# Editing an antibody Fv against a DUF4325 domain-containing protein

The target, a DUF4325 domain-containing protein from Bacillaceae (possibly one domain of it): MRAPMAQWGTALTERDLGREIRTHFLDSLSLDNTIVVDFANVEMINSSFADELFAKLIAEVGASKVRAKVKLVNTSPVIKIIINEAIFTRSKMPAK

The starting antibody Fv: VH: QVQLKQSGPGLVQPSQSLSITCTVSGFSLKYSSIHWVRQSPGKGLEWLGLIEAEDYTKYSPAFISRLSISEDNSKSQVFFKMNSLQADDTAIYFCARPSPNTFSFALAYWGQGTSVTVSS VL: DIVMTQSQKFMSTTVGDRVSITCKASQNVNSNLAWYQQKPGQSPKLLIYSASSRNTGVPDRFTGSGSGTDFTLTISNMQSEDLADYFCQQKFGGRPYTFGGGTKLEIK

Predicted starting complex, target first:
């Protein structure tokens, strides 16, 4: 299933939005769907959004399932860096 | 099959509180957002707020001072409470959710609605 | 808040006609636009999401178009069961949902 990220905005910077999108992703993953996350026409994201949507998704369902079921397409180099840094930063945090 | 069923009082006195229960079936509240929307003759459809797992709530700024949404996942129930009702709060109140089969926030599943009249 | 305007509150039509309902956003919402149908005494029914995608079970005669600020719902080959109120709705960014005021289709 394809998720056009620009439907939620061209600058994705809010934790609330990231969390609400993560709930959608968790809902879809619970049905064993594959998600194609499409960043076409997204101009920017920030670290807070990337943490809420992607880093916390990995923390909840595991890196193996995210690698198998969640594909990123049309990411800019900057967006990809921000996502990877958010994932790395959260991977160093103590488990709750 | 996804269902949202609503209960609660239909007639409310001014200044009193409105309480509505949305009971869900065919899905788990664990991975769901439940939204509240009302419809009135004067203002049409208005989004009021949402609840998700782990007590995450978000309220429309117009209602944040008097709106409280909570849930009991073990009973598959979401609770809507609005305080200090006035005549212009007369409306049909709906609970609703997005489809798990799209990545849209559009509301695909709706409760039957609770008609609320605030007597003047 | 993003204001959604449906400039025609009522539209007259006949069975078999092509009807176009417009919706204008006060600022850019990209494609985050939904259309709902509502019949008297019923809950809203989602027709179109993401500006142009039909929800499950929605007939092909319903077509959504537009992006940015200007959106159109088109009903080709109008049927009697399509007589209803139609609402647009946006959810762009972290802002509250907002709905258009509605367009009621009536028999000419």
């Amino acid at each position: 299933m394809r998720a056009p990220m620009a439907q939620w905005g061209t600058a994705l910077t809010e934790r609330d939005l990231g969390r609400e999108i993560r709930t959608h992703f968790l809902d879809s993953l619970s049905l064993d769907n594959t998600i194609v996350v499409d960043f076409a026409n997204v101009e920017m994201i920030n670290s807070s959004f990337a943490d809420e949507l992607f880093a916390k998704l990995i923390a909840e369902v595991g890196a193996s399932k995210v690698r198998a079921k969640v594909k990123l397409v049309n990411t800019s180099p900057v967006i990809k860096i921000i996502i990877n840094e958010a994932i790395f930063t959260r991977s160093k945090m103590p488990a709750k | 099959q996804v269902q949202l069923k609503q209960s609660g009082p239909g007639l409310v006195q001014p200044s009193q509180s409105l309480s509505i229960t949305c009971t869900v079936s065919g899905f788990s509240l664990k991975y769901s957002s439940i939204h509240w929307v009302r419809q009135s003759p004067g203002k049409g459809l208005e989004w009021l707020g949402l609840i998700e797992a782990e007590d995450y709530t978000k309220y429309s700024p117009a209602f944040i001072s008097r709106l409280s949404i909570s849930e009991d996942n073990s009973k598959s129930q979401v609770f809507f409470k609005m305080n200090s009702l006035q005549a212009d709060d007369t409306a049909i109140y709906f609970c609703a959710r997005p489809s798990p089969n799209t990545f849209s926030f559009a509301l695909a599943y709706w409760g039957q609605g609770t008609s609320v009249t605030v007597s003047s | 808040d993003i204001v959604m305007t449906q400039s025609q509150k009522f539209m007259s039509t006949t069975v078999g006609d092509r009807v176009s309902i417009t919706c204008k956003a006060s600022q850019n919402v990209n494609s985050n636009l939904a259309w709902y149908q509502q019949k008297p005494g019923q809950s809203p029914k989602l027709l179109i999401y993401s500006a142009s995608s039909r929800n499950t079970g929605v007939p092909d005669r319903f077509t959504g178009s537009g992006s940015g600020t200007d959106f159109t719902l088109t009903i080709s080959n109008m049927q009697s069961e399509d007589l209803a109120d139609y609402f647009c709705q946006q959810k762009f960014g972290g802002r509250p949902y907002t709905f258009g005021g509605g367009t009621k289709l009536e028999i000419k």

The site centers on a helical stretch of the target bearing charged Arg19, Glu20 and Asp27, next to a largely hydrophobic patch that includes Met1, Ala3, Trp8 and Phe25. Numbering is sequential along each chain, with no antibody scheme applied. All structures and binding effects here are computed, not measured, and may be mistaken.

Each trial edits the incumbent, the best design so far.

## Heavy-chain L50F

Heavy-chain Leu50, in CDR-H2, only grazes target Glu20. Is L50F predicted to raise, lower or preserve binding?

It is predicted to preserve it, and the incumbent stays. Phe50 rests against Glu20, but heavy-chain Tyr56 loses its hydrogen bond to that residue, so gain and loss may cancel.

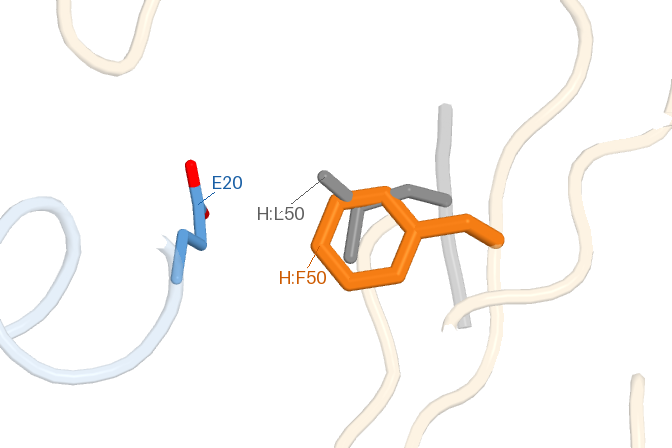
Heavy-chain L50F near target Glu20, with the old side chain gray, the new one orange and the target's residues blue. Dashes in these pictures mark polar contacts in a single prediction; the description keeps to bonds found in a majority of the models.

## Heavy-chain L50M

Flexible methionine replaces the same leucine at the fringe of target Glu20. Would L50M be considered an affinity-maturing edit?

No, predicted affinity stays flat, and Leu50 remains. Met50 finds no lasting contact. The heavy-chain Thr102 backbone gains a hydrogen bond to target His24, while heavy-chain Tyr56 loses its bond to Glu20. Position 50 seems to contribute little.

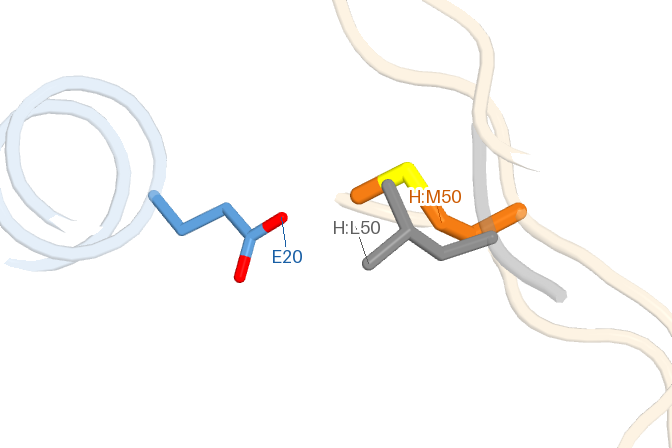
Heavy-chain L50M beside target Glu20.

## Heavy-chain S99L

Heavy-chain Ser99, in CDR-H3, brushes target His24. Were the binder to carry S99L, how would it fare against the incumbent?

Likely far worse, so the edit is dropped. Leu99 also hardly reaches His24, but its neighbors shift. Heavy-chain Asn101 gains contacts, while heavy-chain Pro98, Pro100 and Phe103 lose contacts with target His24, Leu31 and Gln7, respectively. A bulky hydrophobic residue here may distort the loop.

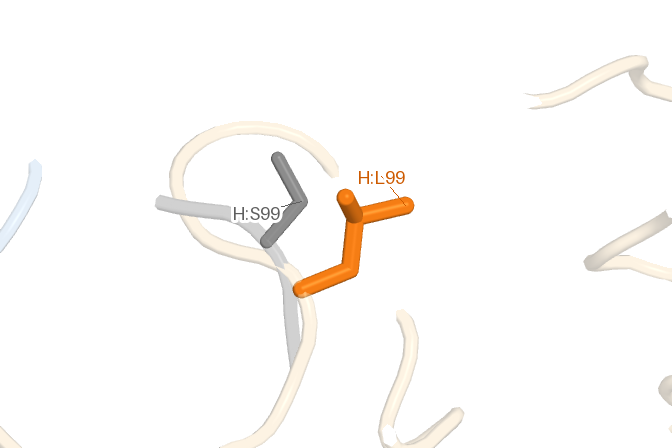
Heavy-chain S99L, with no target residue near enough to draw.

## Heavy-chain E52W

Heavy-chain Glu52, in CDR-H2, forms a salt bridge with target Arg19, lies against Glu20 and Thr23, and hydrogen-bonds to Thr23. Does E52W raise, lower or preserve predicted binding?

It raises predicted binding, and this design becomes the incumbent. Trp52 lies across target Thr23 and Leu26. Heavy-chain Pro100, Asn101 and Thr102 gain hydrogen bonds to target Ser28, Asn33 and His24, respectively. Nonpolar packing and a better-seated CDR-H3 may outweigh the polar links lost at target Arg19, Glu20 and Thr23.

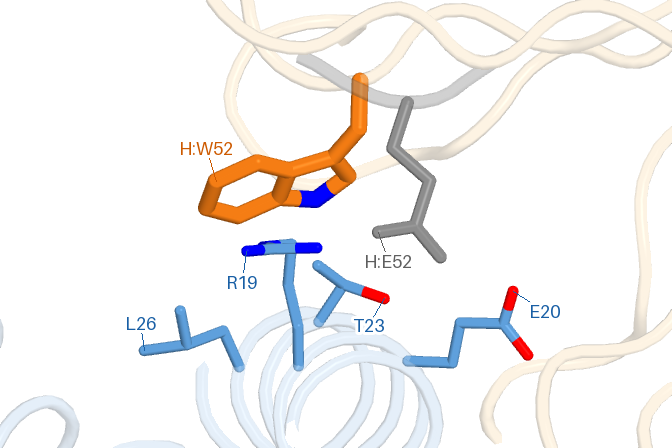
Heavy-chain E52W among target Arg19, Glu20, Thr23 and Leu26.

## Heavy-chain S32N

Heavy-chain Ser32, in CDR-H1, makes glancing contact with target Asp27. Would S32N be expected to mature affinity?

No, it sharply erodes predicted affinity and is discarded. The variant cannot be placed reliably on the target, so no contacts explain the result. Space here may be too tight for a side chain larger than serine.

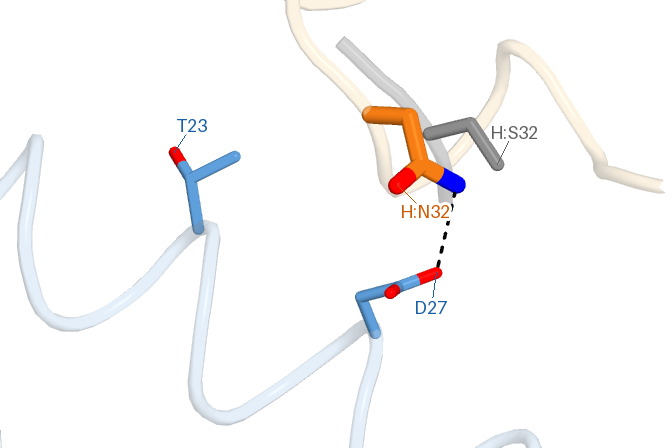
Heavy-chain S32N near target Thr23 and Asp27.

## Heavy-chain F103W

Heavy-chain Phe103, in CDR-H3, nestles among target Met1, Ala3, Pro4, Gln7, Trp8, Ile21 and Phe25. How would a binder carrying F103W compare with the incumbent?

Likely far worse, and Phe103 stays. Trp103 reaches target His24 and Ile35 and hydrogen-bonds to the Arg2 backbone, but gives up Pro4, Gln7 and Ile21. Heavy-chain Pro100 also loses its bond to target Ser28. The larger ring probably cannot sit in the pocket as phenylalanine does.

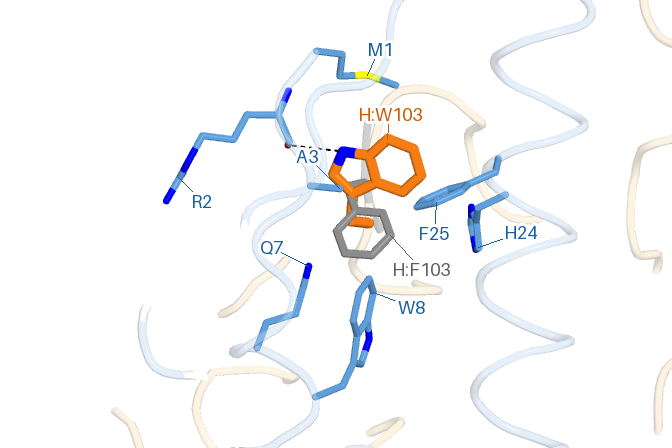
Heavy-chain F103W among target Met1, Arg2, Ala3, Gln7, Trp8, His24 and Phe25.

## Light-chain G94S

Light-chain Gly94, in CDR-L3, skims target Asp16 and Glu20. Does G94S raise, lower or preserve modelled binding?

It raises modelled binding and joins heavy-chain E52W in the incumbent. Ser94 settles against target Asp16 and Leu17, with no contact changes elsewhere. A small polar side chain plausibly fills a gap that glycine leaves open.

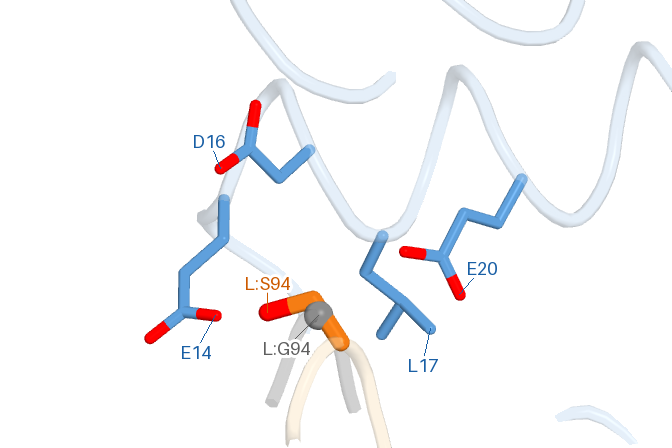
Light-chain G94S beside target Glu14, Asp16, Leu17 and Glu20.

## Heavy-chain F103L

Heavy-chain Phe103 now touches target Met5 and His24 along with the rest of its pocket. Would F103L count as an affinity-maturing edit?

No, computed affinity falls steeply, and the incumbent stands. Leu103 keeps target Met1, Ala3, His24 and Phe25 and adds Ile35, but loses Pro4, Met5, Gln7, Trp8 and Ile21. Nearby hydrogen bonds to His24 and Gln7 also disappear. Hydrophobicity alone seems insufficient without the reach and flat face of the phenyl ring.

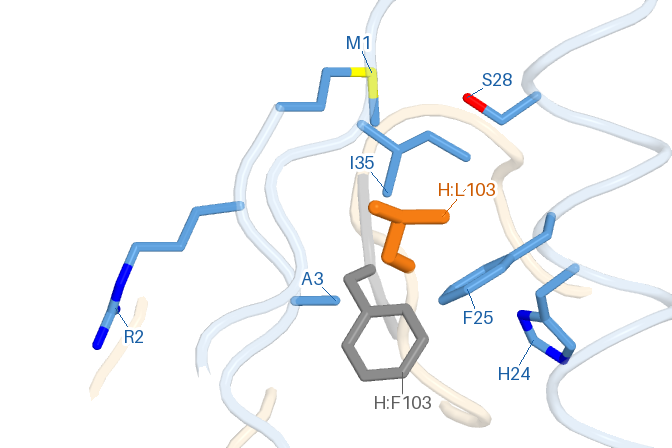
Heavy-chain F103L among target Met1, Ala3, His24, Phe25 and Ile35.

## Light-chain S94K

Light-chain Ser94 rests on target Asp16 and Leu17, in an acidic neighborhood. Were the binder to carry S94K, how would it fare against the incumbent?

Likely much worse, so serine is retained. Lys94 forms a salt bridge with target Glu14, and heavy-chain Tyr31 gains a hydrogen bond to target Glu60, but the fit against Asp16 and Leu17 is gone. The ion pair may not repay that loss plus the cost of desolvating and ordering a long side chain.

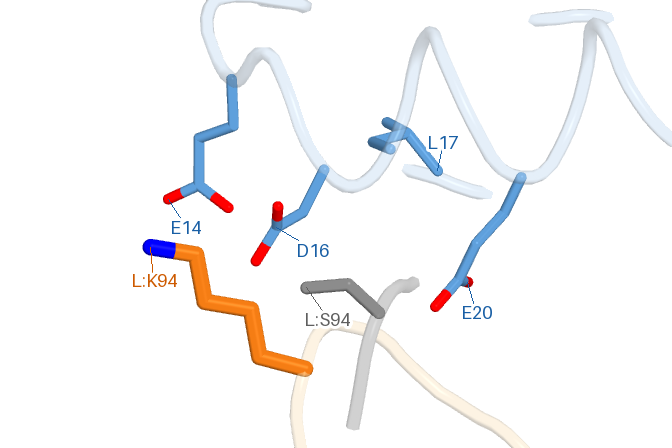
Light-chain S94K beside target Glu14, Asp16, Leu17 and Glu20.

## Heavy-chain R97Y

Heavy-chain Arg97, in CDR-H3, makes a salt bridge with target Asp27. Is R97Y expected to raise, lower or preserve binding?

It is expected to lower it greatly and is not kept. Tyr97 touches Asp27 and hydrogen-bonds to it, while heavy-chain Trp52 loses contact with target Leu26. A neutral hydroxyl is probably a poor substitute for a positive charge opposite this carboxylate.

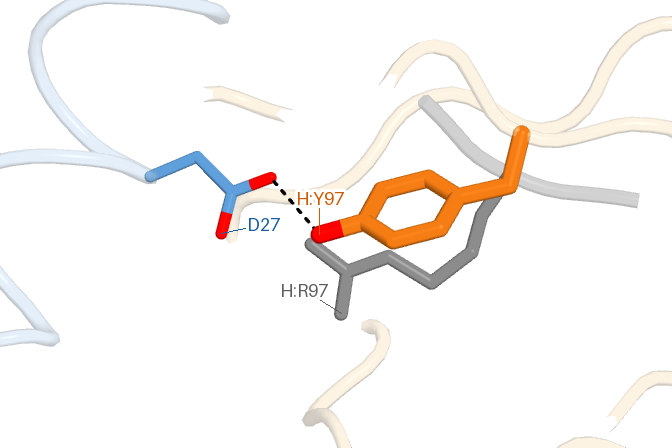
Heavy-chain R97Y with target Asp27.

## Heavy-chain F103I

Heavy-chain Phe103 spans the pocket from target Met1 and Trp8 to Ile21 and Phe25. Would F103I, bringing a branched aliphatic side chain, mature affinity?

No, it erodes predicted affinity, and phenylalanine remains. Ile103 loses target Pro4, Met5, Ile21 and His24. Unlike leucine, it keeps Trp8 and makes a backbone hydrogen bond to Gln7, which may explain the milder penalty.

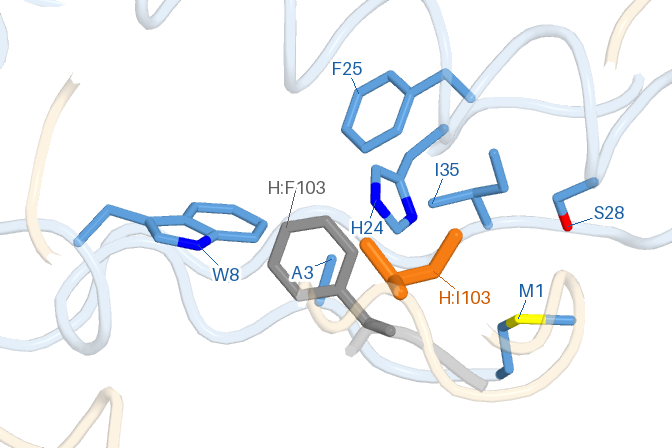
Heavy-chain F103I among target Met1, Ala3, Trp8, His24, Phe25 and Ile35.

## Heavy-chain S99N

Heavy-chain Ser99 still has only marginal contact with target His24. With S99N, how would the binder fare relative to the incumbent?

Likely better, and the edit is carried forward with heavy-chain E52W and light-chain G94S. Asn99 also just brushes His24, and nothing changes elsewhere, so contacts do not explain the gain. Since similarly sized leucine fares badly, a polar group may help hold the loop's shape.

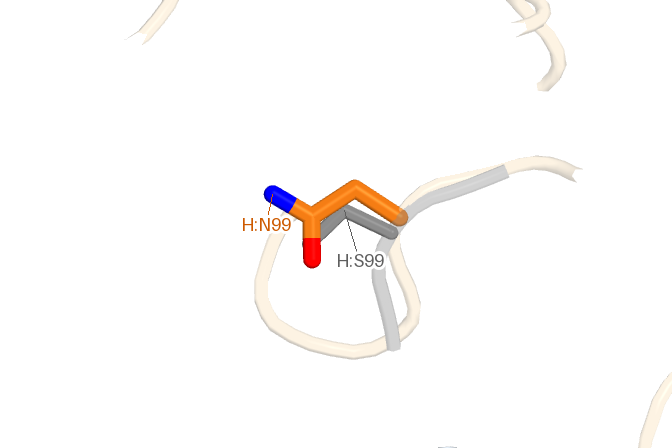
Heavy-chain S99N, with no target residue close enough to show.

## Heavy-chain R97N

Heavy-chain Arg97, paired with target Asp27, gives way to a short neutral amide. Does R97N raise, lower or preserve computed binding?

It lowers computed binding, so arginine stays. Asn97 has no persistent target contact, and light-chain Ser94 slips off target Leu17. Together with the tyrosine result, this suggests that Asp27 is best met by a long, positively charged partner.

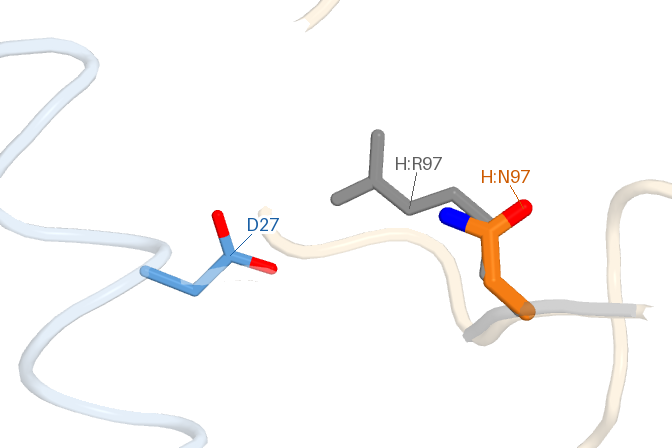
Heavy-chain R97N with target Asp27.

## Heavy-chain Y31W

Heavy-chain Tyr31, in CDR-H1, lies along target Leu26, Asp27 and Ser30. Would Y31W be considered affinity-maturing?

No, modelled affinity stays flat, and the incumbent is unchanged. Trp31 keeps Leu26 and Ser30 and trades Asp27 for target Glu60. This part of the site appears to accept a larger ring without rewarding it.

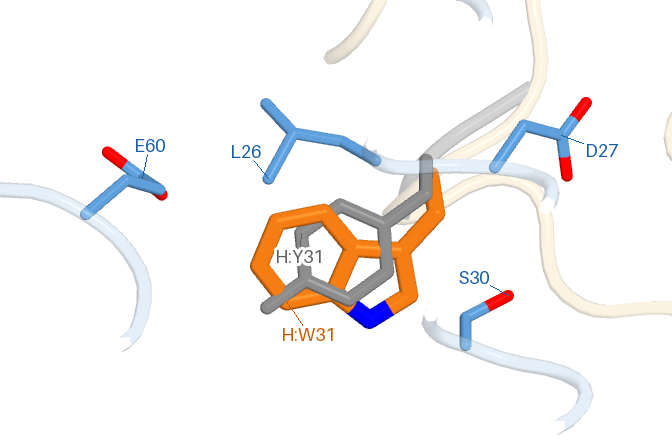
Heavy-chain Y31W near target Leu26, Asp27, Ser30 and Glu60.

## Heavy-chain W52D

Heavy-chain Trp52 covers target Thr23 and Leu26. Were the binder to carry W52D, how would it compare with the incumbent?

Likely on par, so tryptophan remains. Asp52 gives up Leu26 but forms a salt bridge with target Arg19 and a hydrogen bond to Thr23. The heavy-chain Ala53 backbone bonds to Arg19 again, though heavy-chain Glu54 comes near the like-charged target Glu60.

Position 52 seems to allow either nonpolar packing or charge pairing. The original glutamate makes similar polar contacts, so perhaps the shorter aspartate achieves them with less strain.

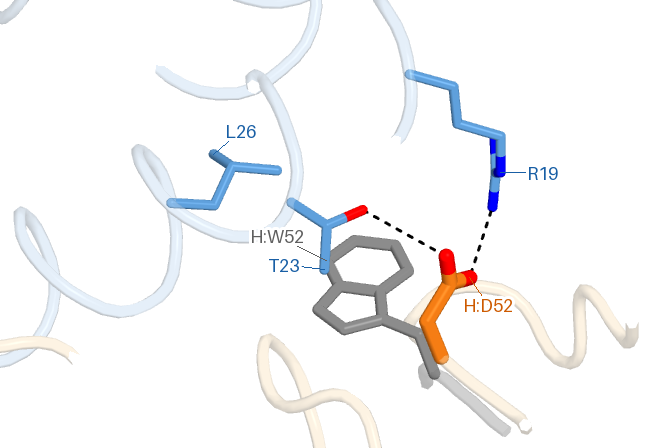
Heavy-chain W52D among target Arg19, Thr23 and Leu26.

## Heavy-chain S32Y

An aromatic ring replaces heavy-chain Ser32, which scarcely reaches target Asp27. Is S32Y predicted to raise, lower or preserve binding?

It is predicted to lower it severely and is dropped. No dependable binding arrangement emerges, so the new contacts are unknown. As with asparagine, crowding is a plausible cause.

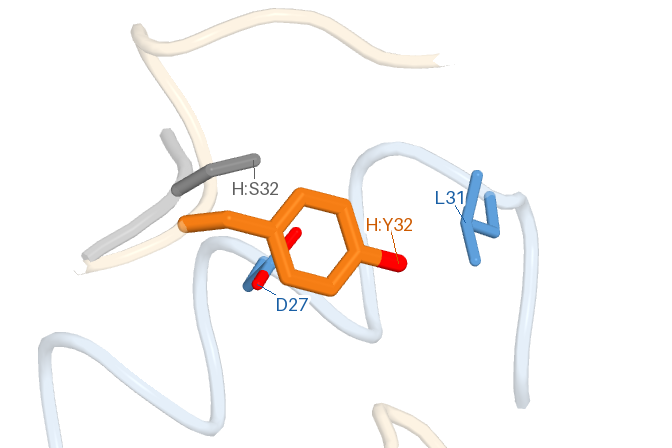
Heavy-chain S32Y laid onto the earlier design's pose, near target Asp27 and Leu31.

## Heavy-chain S32N in a new background

Heavy-chain Ser32 still grazes target Asp27, but the incumbent has acquired light-chain G94S + heavy-chain S99N since asparagine was first tried here. Would S32N now mature affinity?

No, predicted affinity again drops sharply, and serine stays. This time contacts can be read: Asn32 hardly touches Asp27, and light-chain Ser94 loses target Leu17. Such small changes do not explain so large a penalty, which may instead arise from crowding within the antibody's loops.

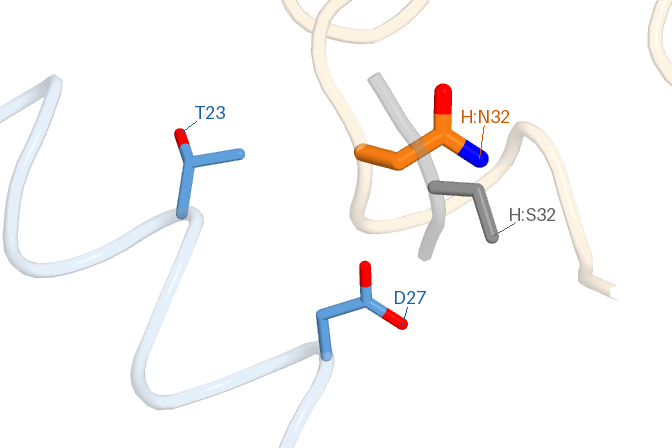
Heavy-chain S32N beside target Thr23 and Asp27.

## Heavy-chain Y31H

Heavy-chain Tyr31 leans on target Leu26, Asp27 and Ser30. How would a binder with the smaller ring of Y31H fare against the incumbent?

Likely about the same, and tyrosine is kept. His31 retains only Ser30, which suggests that this position's contacts with Leu26 and Asp27 add little.

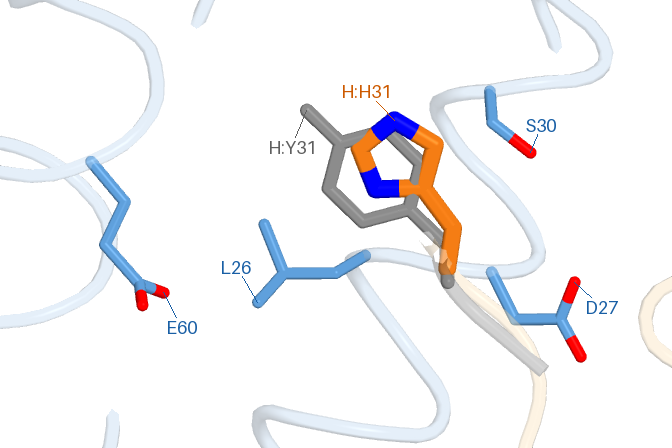
Heavy-chain Y31H near target Leu26, Asp27, Ser30 and Glu60.

## Heavy-chain E52W + heavy-chain S99N + light-chain G94S

The best design combines these edits and is predicted to bind far better than the start, with a confidently modelled interface.

Its sequence: VH: QVQLKQSGPGLVQPSQSLSITCTVSGFSLKYSSIHWVRQSPGKGLEWLGLIWAEDYTKYSPAFISRLSISEDNSKSQVFFKMNSLQADDTAIYFCARPNPNTFSFALAYWGQGTSVTVSS VL: DIVMTQSQKFMSTTVGDRVSITCKASQNVNSNLAWYQQKPGQSPKLLIYSASSRNTGVPDRFTGSGSGTDFTLTISNMQSEDLADYFCQQKFGSRPYTFGGGTKLEIK

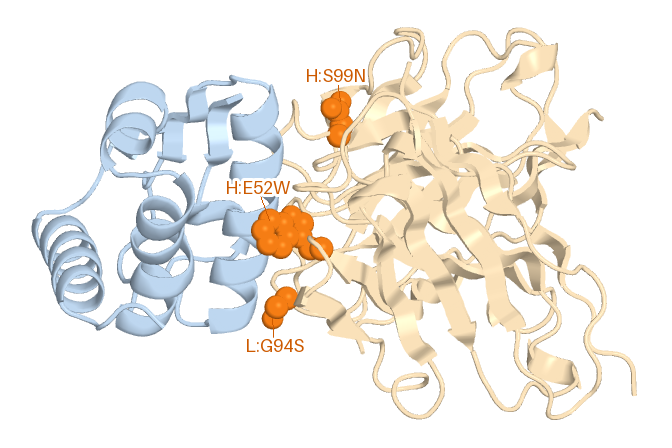
The whole final complex, with the target pale blue, the binder pale orange and the side chains that differ from the start as orange spheres.

## What this target wants from a binder

The predictions favor an interface anchored by CDR-H3, with phenylalanine at heavy-chain 103 in the pocket around target Trp8 and Phe25, and arginine at heavy-chain 97 opposite target Asp27. In the final model, heavy-chain Phe105 and light-chain Phe92 also press on target Trp8, and heavy-chain Lys58 and light-chain Lys91 pair with target Glu20, though no trial tests these residues.

Around the anchors, the predictions favor modest polar side chains: asparagine at heavy-chain 99, serine at heavy-chain 32, and serine at light-chain 94, which fits against target Asp16 and Leu17 and, in the final model, hydrogen-bonds to Glu14. Heavy-chain 52 can use tryptophan against target Thr23 and Leu26 or aspartate against Arg19. Heavy-chain 31 tolerates the other rings tried, and heavy-chain 50 the other hydrophobic residues tried, without clear gain.

The predictions disfavor a larger ring or an aliphatic residue at heavy-chain 103, a neutral residue at heavy-chain 97, added bulk at heavy-chain 32, leucine at heavy-chain 99 and lysine at light-chain 94. They also suggest that a new salt bridge need not make up for a lost fit, and that a residue with almost no target contact can still matter greatly.